Designing a nanobody against transcription elongation factor GreA

A phenylalanine flanked by acidic side chains marks the helical surface where this nanobody is modelled to sit. The target is transcription elongation factor GreA from Candidatus Hepatoplasma crinochetorum.

Target sequence: MNKKREDLNVGKDMTGEKILLTKSGYEDKKNRLKELVNIIRPQILKELKAAREQGDLSENADYDTAKNKQAKIESEIFELEDILSKVKIVDIKKSNNIQLGSIVEYQKKGERGNRKVQIVGSIEANSLLNLPQIGNDSPFAKSLLNHKKGDVVTVITPIGNYEIKIISVKN

Starting nanobody: EVQLVESGGGLVQAGGSLRLFCAASGFPVSNRTTAWLRQAPGKRREWVALITIFGGTLYADSVKDRFTISRDNAKNTVSLQMNSLKPEDTAIYFCARSAGGGQPLWGQGTQVTVSS

Predicted structure:
């Protein structure tokens, strides 16, 4: 059974980028979309029909105002539908373990000072930010996942291995 | 079967014009709001223009006064006239139909490339 047609019928995003939302962020956007579709859109349609019945539409300010209002509501609906079609929900569990979305402070063995990174979806990796975002499929992130504060972790990379100590994890 | 098919993309020099078409099958375009969205390399897909069932139009600030969306009910198409094109308009352009309570229907996209 073809349960989801979004794999075939939703226009493909050429980059394959996902929008990370927490479960509550996803629910907020989903609820806003429901409000727009089920409450606000029908109200605007009613206003447009009522304004249309006033006669000469070319000089009807109420009709023009209602048309503009409808266009803005429809643009918000399209934006929300596009966002929600690309969502990857980040489950921020009540856990001390490193997981998707975690901000990890660590110290590399033999270095003074600490470094910070955020673990993100592989599509969203961007090491150039002030807080570098490291993809969860990278060798570095794979070495850290499921570890916790205080752990000493061996990071395995193609150019060699090294040890780090997890200083803090913020979920 | 219900679908949208974009056409009219291509290579054009900066300052030029191009007209995109969105052909609908399986439903009348007059029954739904239709939008154009675009996705440039390395960027999120962004909304560009829309036309409602009552003929209201709205444009993103970046294309206002340069792009015009229109609908031809007889041909069952929506079009996007793009004037004064800039290199930053380079993107894959998608046509989408509003959902009645589910996910929108998307086309496959058409490439627009604006050379400097």
């Amino acid at each position: 059974m073809n349960k989801k047609r979004e794999d075939l019928n939703v226009g493909k995003d050429m980059t394959g980028e996902k929008i990370l939302l927490t479960k509550s962020g996803y629910e907020d956007k989903k609820n806003r979309l429901k409000e727009l579709v089920n409450i606000i859109r029908p109200q605007i349609l009613k206003e447009l029909k009522a304004a249309r019945e006033q006669g000469d539409l070319s000089e009807n300010a109420d009709y023009d105002t209602a048309k503009n209002k409808q266009a803005k509501i429809e643009s918000e609906i399209f934006e929300l539908e596009d966002i929600l079609s690309k969502v990857k929900i980040v489950d921020i569990k009540k856990s001390n373990n490193i997981q998707l979305g975690s901000i990890v402070e660590y110290q590399k063995k033999g270095e003074r000072g600490n470094r910070k990174v955020q673990i993100v979806g592989s599509i969203e990796a961007n090491s150039l930010l002030n807080l570098p975002q490291i993809g969860n499929d990278s060798p570095f992130a794979k070495s850290l996942l499921n570890h916790k504060k205080g752990d000493v972790v061996t990071v395995i990379t193609p150019i060699g291995n090294y040890e780090i100590k997890i200083i803090s994890v913020k979920n | 079967e219900v679908q949208l098919v974009e056409s009219g993309g291509g290579l054009v020099q900066a300052g030029g014009s191009l007209r995109l078409f969105c052909a609908a099958s399986g439903f009348p375009v007059s029954n739904r709001t239709t939008a154009w969205l675009r996705q440039a390399p390395g960027k999120r897909r962004e909304w560009v223009a829309l036309i409602t069932i009552f003929g209201g139009t709205l444009y993103a600030d970046s294309v206002k006064d340069r792009f015009t969306i229109s609908r031809d009910n007889a041909k069952n198409t929506v079009s996007l006239q793009m004037n004064s094109l800039k290199p930053e308009d380079t993107a894959i352009y998608f046509c989408a139909r509003s959902a009645g309570g589910g996910q929108p229907l998307w086309g496959q996209g058409t490439q627009v490339t604006v050379s400097s």

All structures and binding outcomes here are computed, not measured. Residues are numbered sequentially along each chain, without an antibody numbering scheme.

That phenylalanine, target Phe78, starts out against binder Thr33 and Ala35 of CDR1 and Ala96 and Ser98 of CDR3. CDR2 covers the neighbouring helical surface, and framework Arg45 forms a salt bridge with target Asp82. Each mutant is made from, and compared with, the incumbent, the best design so far. All substitutions are in the binder.

1. What do I53R, F54T and L58P do together in CDR2? Binder Ile53 grazes target Leu45 and Gln70, Phe54 nestles against target Leu45, Leu48, Arg52 and Tyr63, and Leu58 rests on target Ala71 and Lys72. Result: The mutant ranks far worse and cannot be placed reliably. Losing the ring or straining the backbone with proline could each contribute.

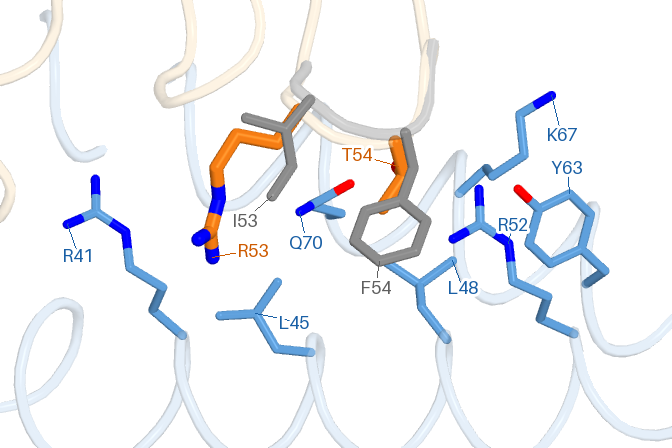
F54T and I53R are overlaid on the earlier pose, with old side chains gray, new ones orange and target residues, including Leu45, Leu48 and Arg52, blue. Here and below, any dashes link polar atoms that lie close in one sampled model; some don't hold up in repeat predictions, and the text doesn't count them.

2. How does L50A in CDR2 fare with G100L and P104R in CDR3? Binder Leu50 covers target Ala71, Glu74 and Ser75, Gly100 skims target Val37 and Arg41, and Pro104 meets target Glu81. Result: Predicted affinity decreases sharply, and no dependable pose emerges. Alanine may leave a gap against the helix, though its effect is not isolated.

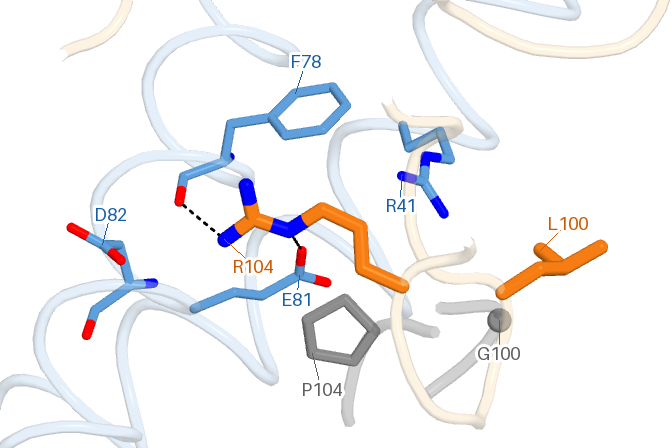
P104R and G100L appear with target Arg41, Phe78, Glu81 and Asp82.

3. What follows from A35L, G56R and S98T? Binder Ala35 and Ser98 lie against target Phe78, while Gly56 in CDR2 brushes target Lys67. Result: The combination is predicted to be very damaging. Its placement is uncertain, but larger side chains might crowd the target's ring.

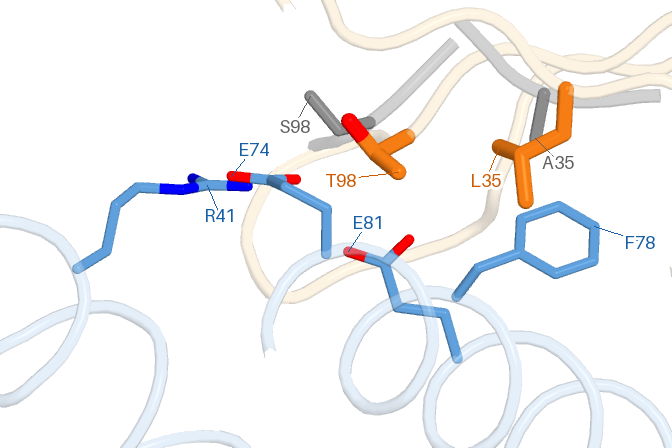
S98T and A35L are shown near target Glu74, Phe78 and Glu81.

4. How do L50F, G56Y and A96I compare with the incumbent? Binder Leu50 sits on target Ala71, Glu74 and Ser75, Gly56 just reaches target Lys67, and Ala96 touches target Phe78. Result: This mutant scores far below it, with no convincing pose. All three substitutions add bulk, perhaps more than the interface can hold.

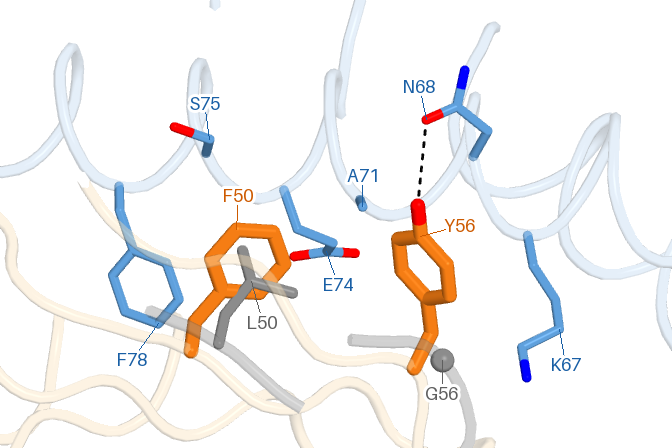
L50F and G56Y are drawn with target Lys67, Ala71 and Ser75.

5. What does G100S do alone? Binder Gly100 has only glancing contact with target Val37 and Arg41. Result: Serine is predicted to be tolerated, ranking about the same, and is not carried forward. It touches the same residues just as lightly, suggesting that a small side chain adds little here.

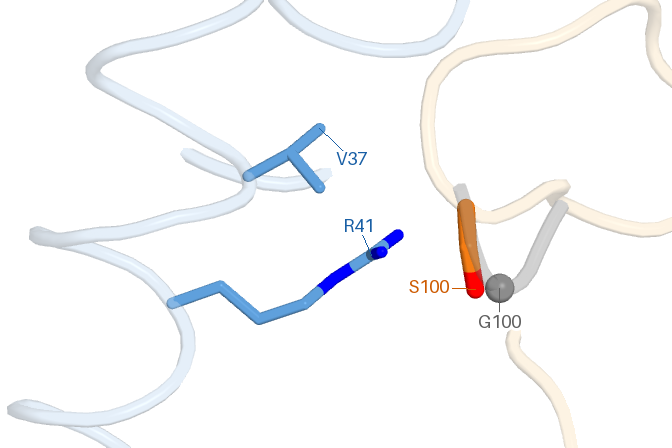
G100S is shown beside target Val37 and Arg41.

6. What happens with F54L and L58I? Binder Phe54 contacts target Leu45, Leu48, Arg52 and Tyr63, and Leu58 contacts target Ala71 and Lys72. Result: The mutant is predicted to bind worse, and its pose is unresolved. Both replacements are hydrophobic, so shape probably matters at one position or both.

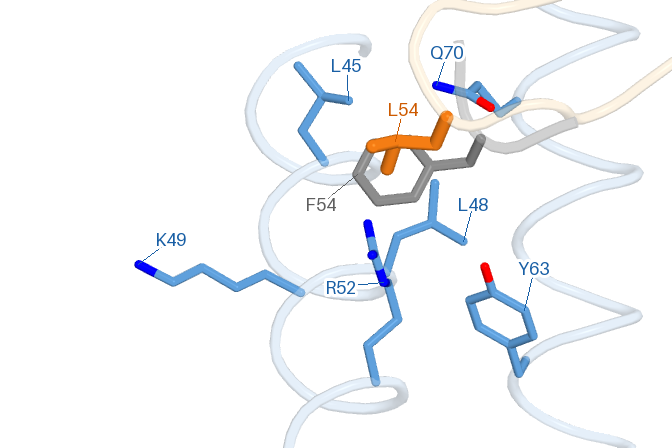
F54L appears among target Leu45, Leu48, Arg52 and Tyr63.

7. Where do T52V, L58Q and S98I leave the design? Binder Thr52 in CDR2 hydrogen-bonds to target Gln70 and fits against it and Ala71. Binder Leu58 meets target Ala71 and Lys72, and Ser98 meets target Phe78. Result: It ranks far worse, without a reliable placement. Valine lacks threonine's hydrogen-bonding hydroxyl, one possible cause among several.

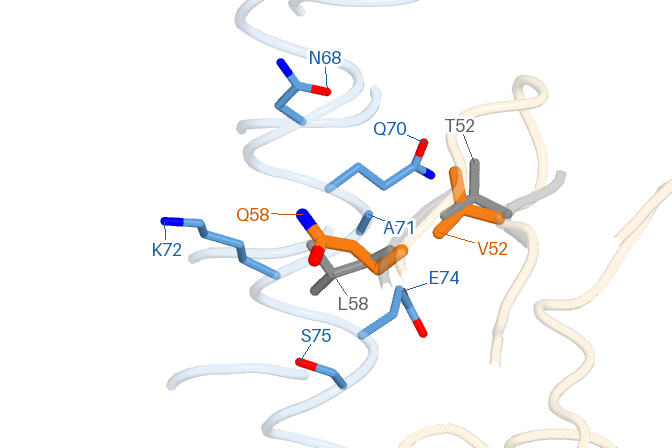
T52V and L58Q are shown with target Gln70, Ala71 and Lys72.

8. What comes of L58W, A99S and P104G? Binder Leu58 lies on target Ala71 and Lys72, the Ala99 backbone in CDR3 hydrogen-bonds to target Arg41, and Pro104 rests on target Glu81. Result: Predicted affinity increases, and this mutant becomes the incumbent. Trp58 keeps leucine's contacts and adds target Ser75, while Ser99 only grazes target Glu81 and Gly104 skims target Glu6 and Asn9. The pose shifts, bringing binder Trp47 and Leu50 onto target Phe78 and binder Phe54 onto target Lys67. Binder Thr33, Trp47 and Ala96 lose their packing against target Glu74, Ser75 and Phe78, respectively. The broad indole may cover the helix better, but a more flexible CDR3 could also contribute.

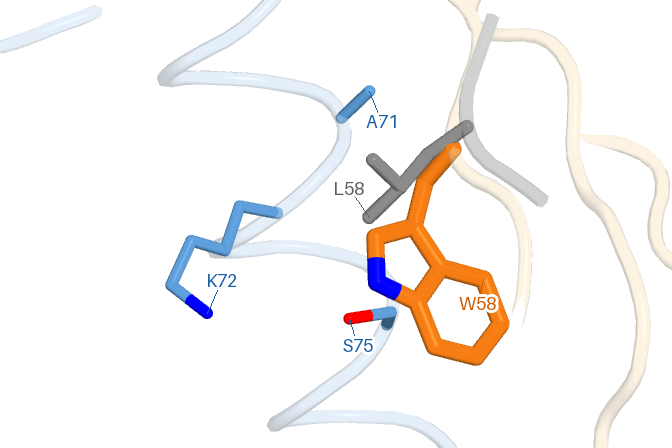
L58W is drawn against target Ala71, Lys72 and Ser75.

9. How does T52H fare alone? Binder Thr52 lies against target Gln70 and Ala71, hydrogen-bonding to the former. Result: Histidine is predicted to be highly damaging, leaving no trustworthy pose. It can form hydrogen bonds too, but its ring probably cannot reproduce threonine's compact fit.

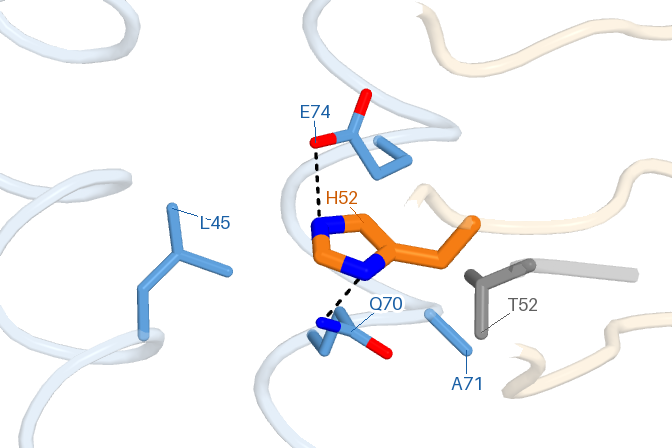
T52H appears near target Gln70, Ala71 and Glu74.

10. What is the effect of T34I with S98D? Binder Thr34 in CDR1 has no consistent target contact, and Ser98 touches target Phe78. Result: The pair scores above the incumbent and is carried forward. Ile34 likewise lacks a steady contact and Asp98 still meets Phe78, so the contacts do not explain the gain.

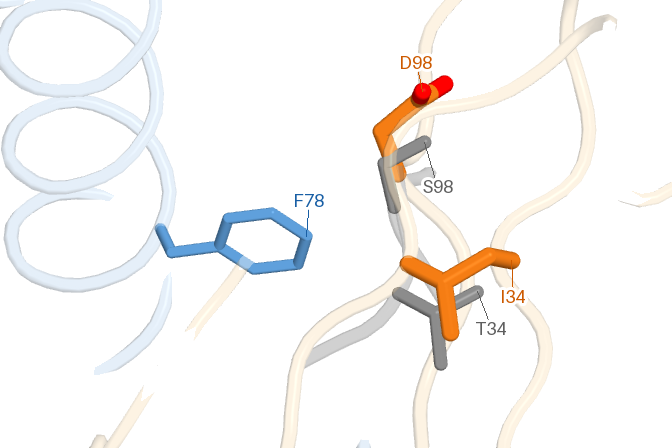
S98D and T34I are shown with target Phe78.

11. What do T52I and F54G do together? Binder Thr52 hydrogen-bonds to target Gln70, and Phe54 now lies among target Leu45, Leu48, Lys49, Arg52 and Lys67. Result: The mutant is predicted to bind far worse and has no clear pose. Removing both a hydroxyl and an aromatic ring plausibly loosens the hold of CDR2.

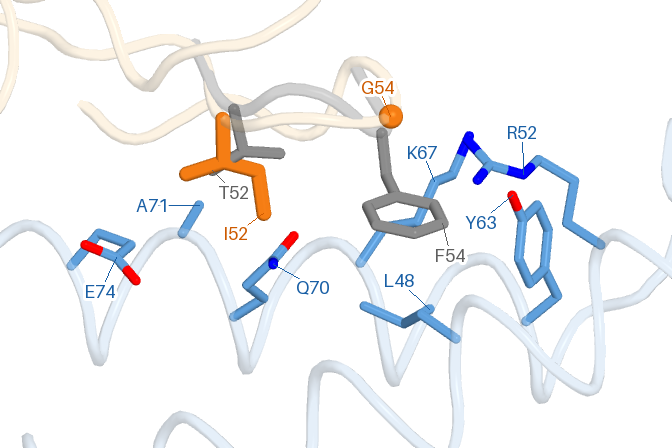
F54G and T52I are overlaid on the earlier pose near target Leu48, Arg52 and Gln70.

12. What does L50V change? Binder Leu50 now touches target Ala71, Glu74, Ser75 and Phe78. Result: The mutant ranks better and becomes the incumbent. Val50 keeps all those contacts except Glu74, which binder Thr33 regains. Framework Trp47 gains packing against target Glu79 and Asp82, while binder Asp98 eases away from Phe78. A shorter, still hydrophobic side chain may let its neighbours settle closer to the helix.

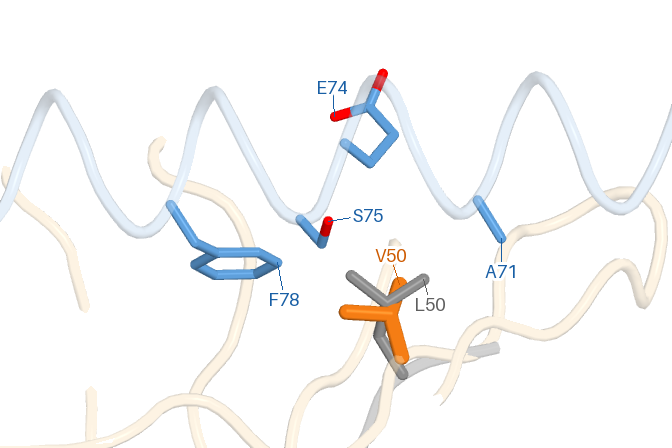
L50V is drawn with target Ala71, Glu74, Ser75 and Phe78.

13. How do V50Y and G104N fare? Binder Val50 fits against target Ala71, Ser75 and Phe78, and Gly104 now brushes target Leu8 and Val10. Result: Predicted affinity decreases steeply, and the placement is uncertain. Tyrosine may be too large for this space, although asparagine could also disturb CDR3.

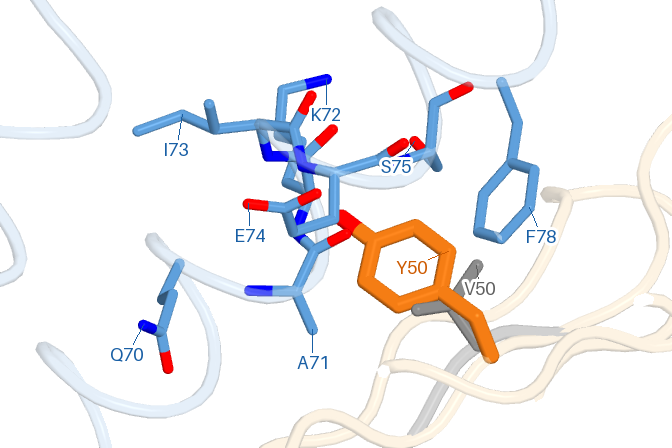
V50Y is overlaid on the earlier pose beside target Ala71, Ser75 and Phe78.

14. What happens with N31K? Binder Asn31 in CDR1 makes no lasting contact with the target. Result: The ranking is essentially unchanged, and the incumbent stays. Lys31 finds no steady partner either, which may explain the tolerance, although framework Gln39 loses its hydrogen bond to target Asp13.

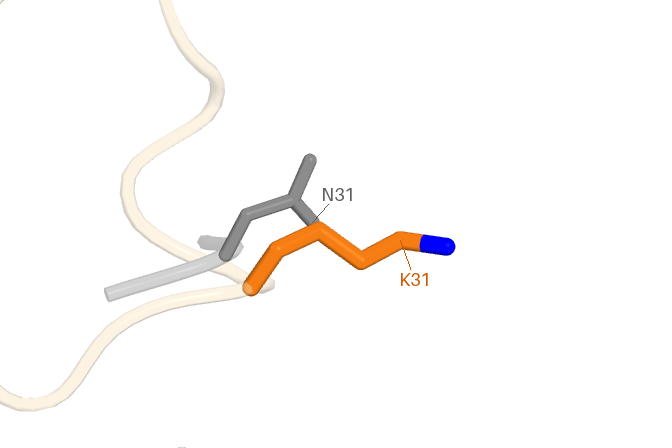
N31K is shown with no target residue close enough to draw.

15. What follows from T33H and V50T? Binder Thr33 rests on target Glu74 and Phe78, and Val50 on target Ala71, Ser75 and Phe78. Result: The mutant scores far below the incumbent and lacks a credible pose. Threonine resembles valine in shape but may bury a hydroxyl unfavorably, while histidine may crowd Phe78.

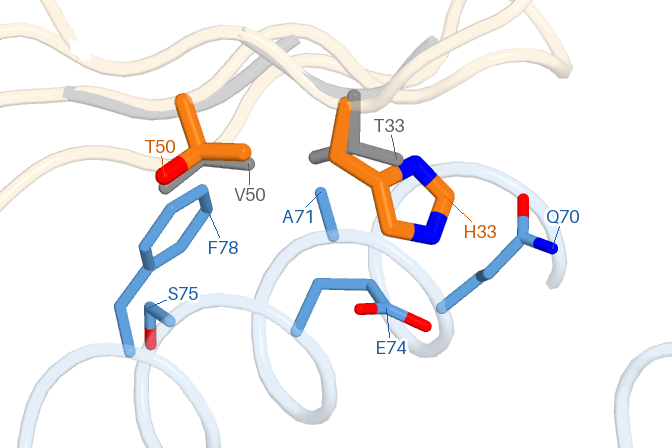
V50T and T33H are overlaid on the earlier pose near target Ala71, Glu74 and Phe78.

16. Where do V50Q, D98Y and G104W leave the design? Binder Val50 contacts target Ala71, Ser75 and Phe78, Asp98 grazes that same ring, and Gly104 skims target Leu8 and Val10. Result: It is predicted to bind far worse, in a different pose. Gln50 hydrogen-bonds to target Arg41 and the Val37 backbone, Tyr98 meets target Glu74 and Phe78, and Trp104 also meets Glu74. These contacts apparently cannot make up for the former fit.

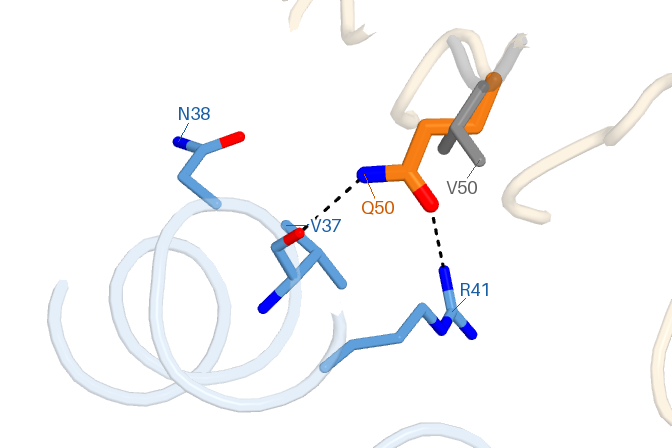
V50Q appears with target Val37, Asn38 and Arg41, with the earlier binder overlaid on the mutant's pose.

17. What is the effect of F54M with G56W? Binder Phe54 lies against target Leu45, Leu48, Arg52 and Lys67, while Gly56 lightly touches target Lys67, Asn68 and Ala71. Result: The pair ranks far worse, with no settled pose. Flexible methionine may replace a flat ring poorly, or tryptophan may not fit where glycine does.

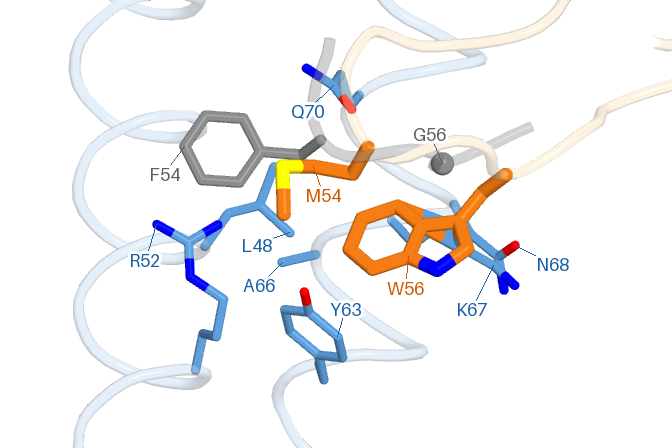
F54M and G56W are shown near target Leu48, Arg52, Lys67 and Asn68.

18. What does F54D do alone? The binder's ring sits among target Leu45, Leu48, Arg52 and Lys67. Result: Predicted affinity decreases greatly. The pose shifts, and Asp54 forms a salt bridge with target Arg52. That charge pair probably cannot repay the lost packing against the leucines and the long carbon chains of arginine and lysine.

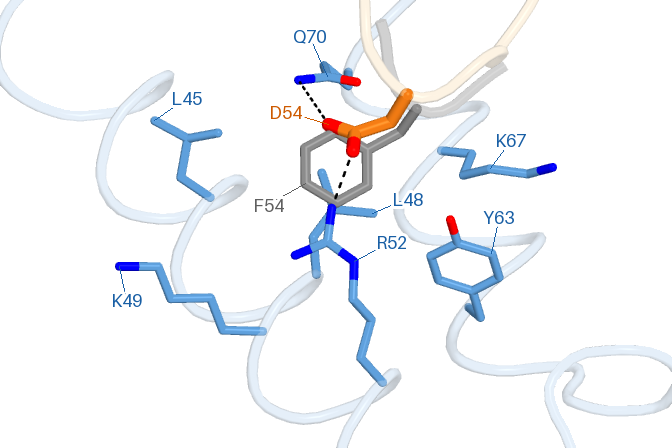
F54D is drawn among target Leu45, Leu48, Arg52 and Lys67.

The best design overall is mutant 12, which carries T34I, L50V, L58W, S98D, A99S and P104G. It ranks far better than the starting nanobody, and its interface is predicted with confidence.

Final sequence: EVQLVESGGGLVQAGGSLRLFCAASGFPVSNRTIAWLRQAPGKRREWVAVITIFGGTWYADSVKDRFTISRDNAKNTVSLQMNSLKPEDTAIYFCARDSGGGQGLWGQGTQVTVSS

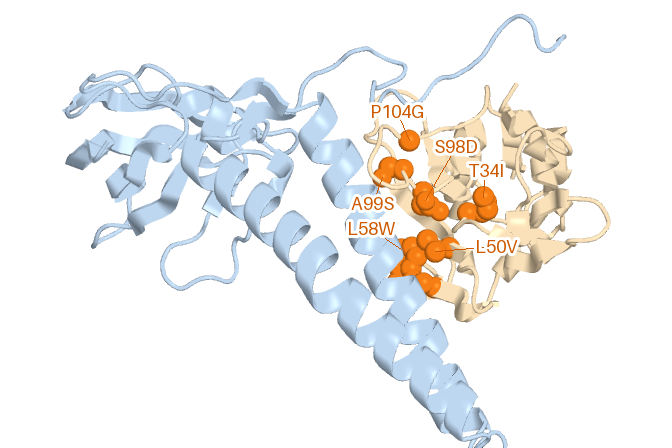
The whole final complex shows the target in pale blue, the binder in pale orange and the side chains that differ from the start as orange spheres.

The predictions favor a close fit along the target helix bearing Phe78. Binder Thr33, Ala35, Trp47 and Val50 surround that ring, and position 50 does best with a compact hydrophobic side chain, valine being the only gain traced to a single substitution. Elsewhere in CDR2, they favor small, polar Thr52 to hydrogen-bond with target Gln70, and aromatic Phe54 against target Leu45, Leu48, Arg52 and Lys67. Broad Trp58 spans target Ala71, Lys72 and Ser75, though it shares its credit with A99S and P104G.

Polar contacts complete the modelled interface. Binder Arg45 forms a salt bridge with target Asp82, while binder Gln39, Ser99 and the Thr57 backbone hydrogen-bond to target Asp13, Glu81 and Asn68, respectively. Peripheral binder positions 31 and 100 accept lysine and serine, respectively, without predicted benefit.

The predictions most clearly disfavor histidine at binder position 52 and aspartate at 54, even with a salt bridge on offer. More tentatively, since these substitutions come in combinations, they argue against other replacements of Thr52 or Phe54, against alanine, aromatic or polar residues at 50, and against added bulk at 33, 35, 56 and 96.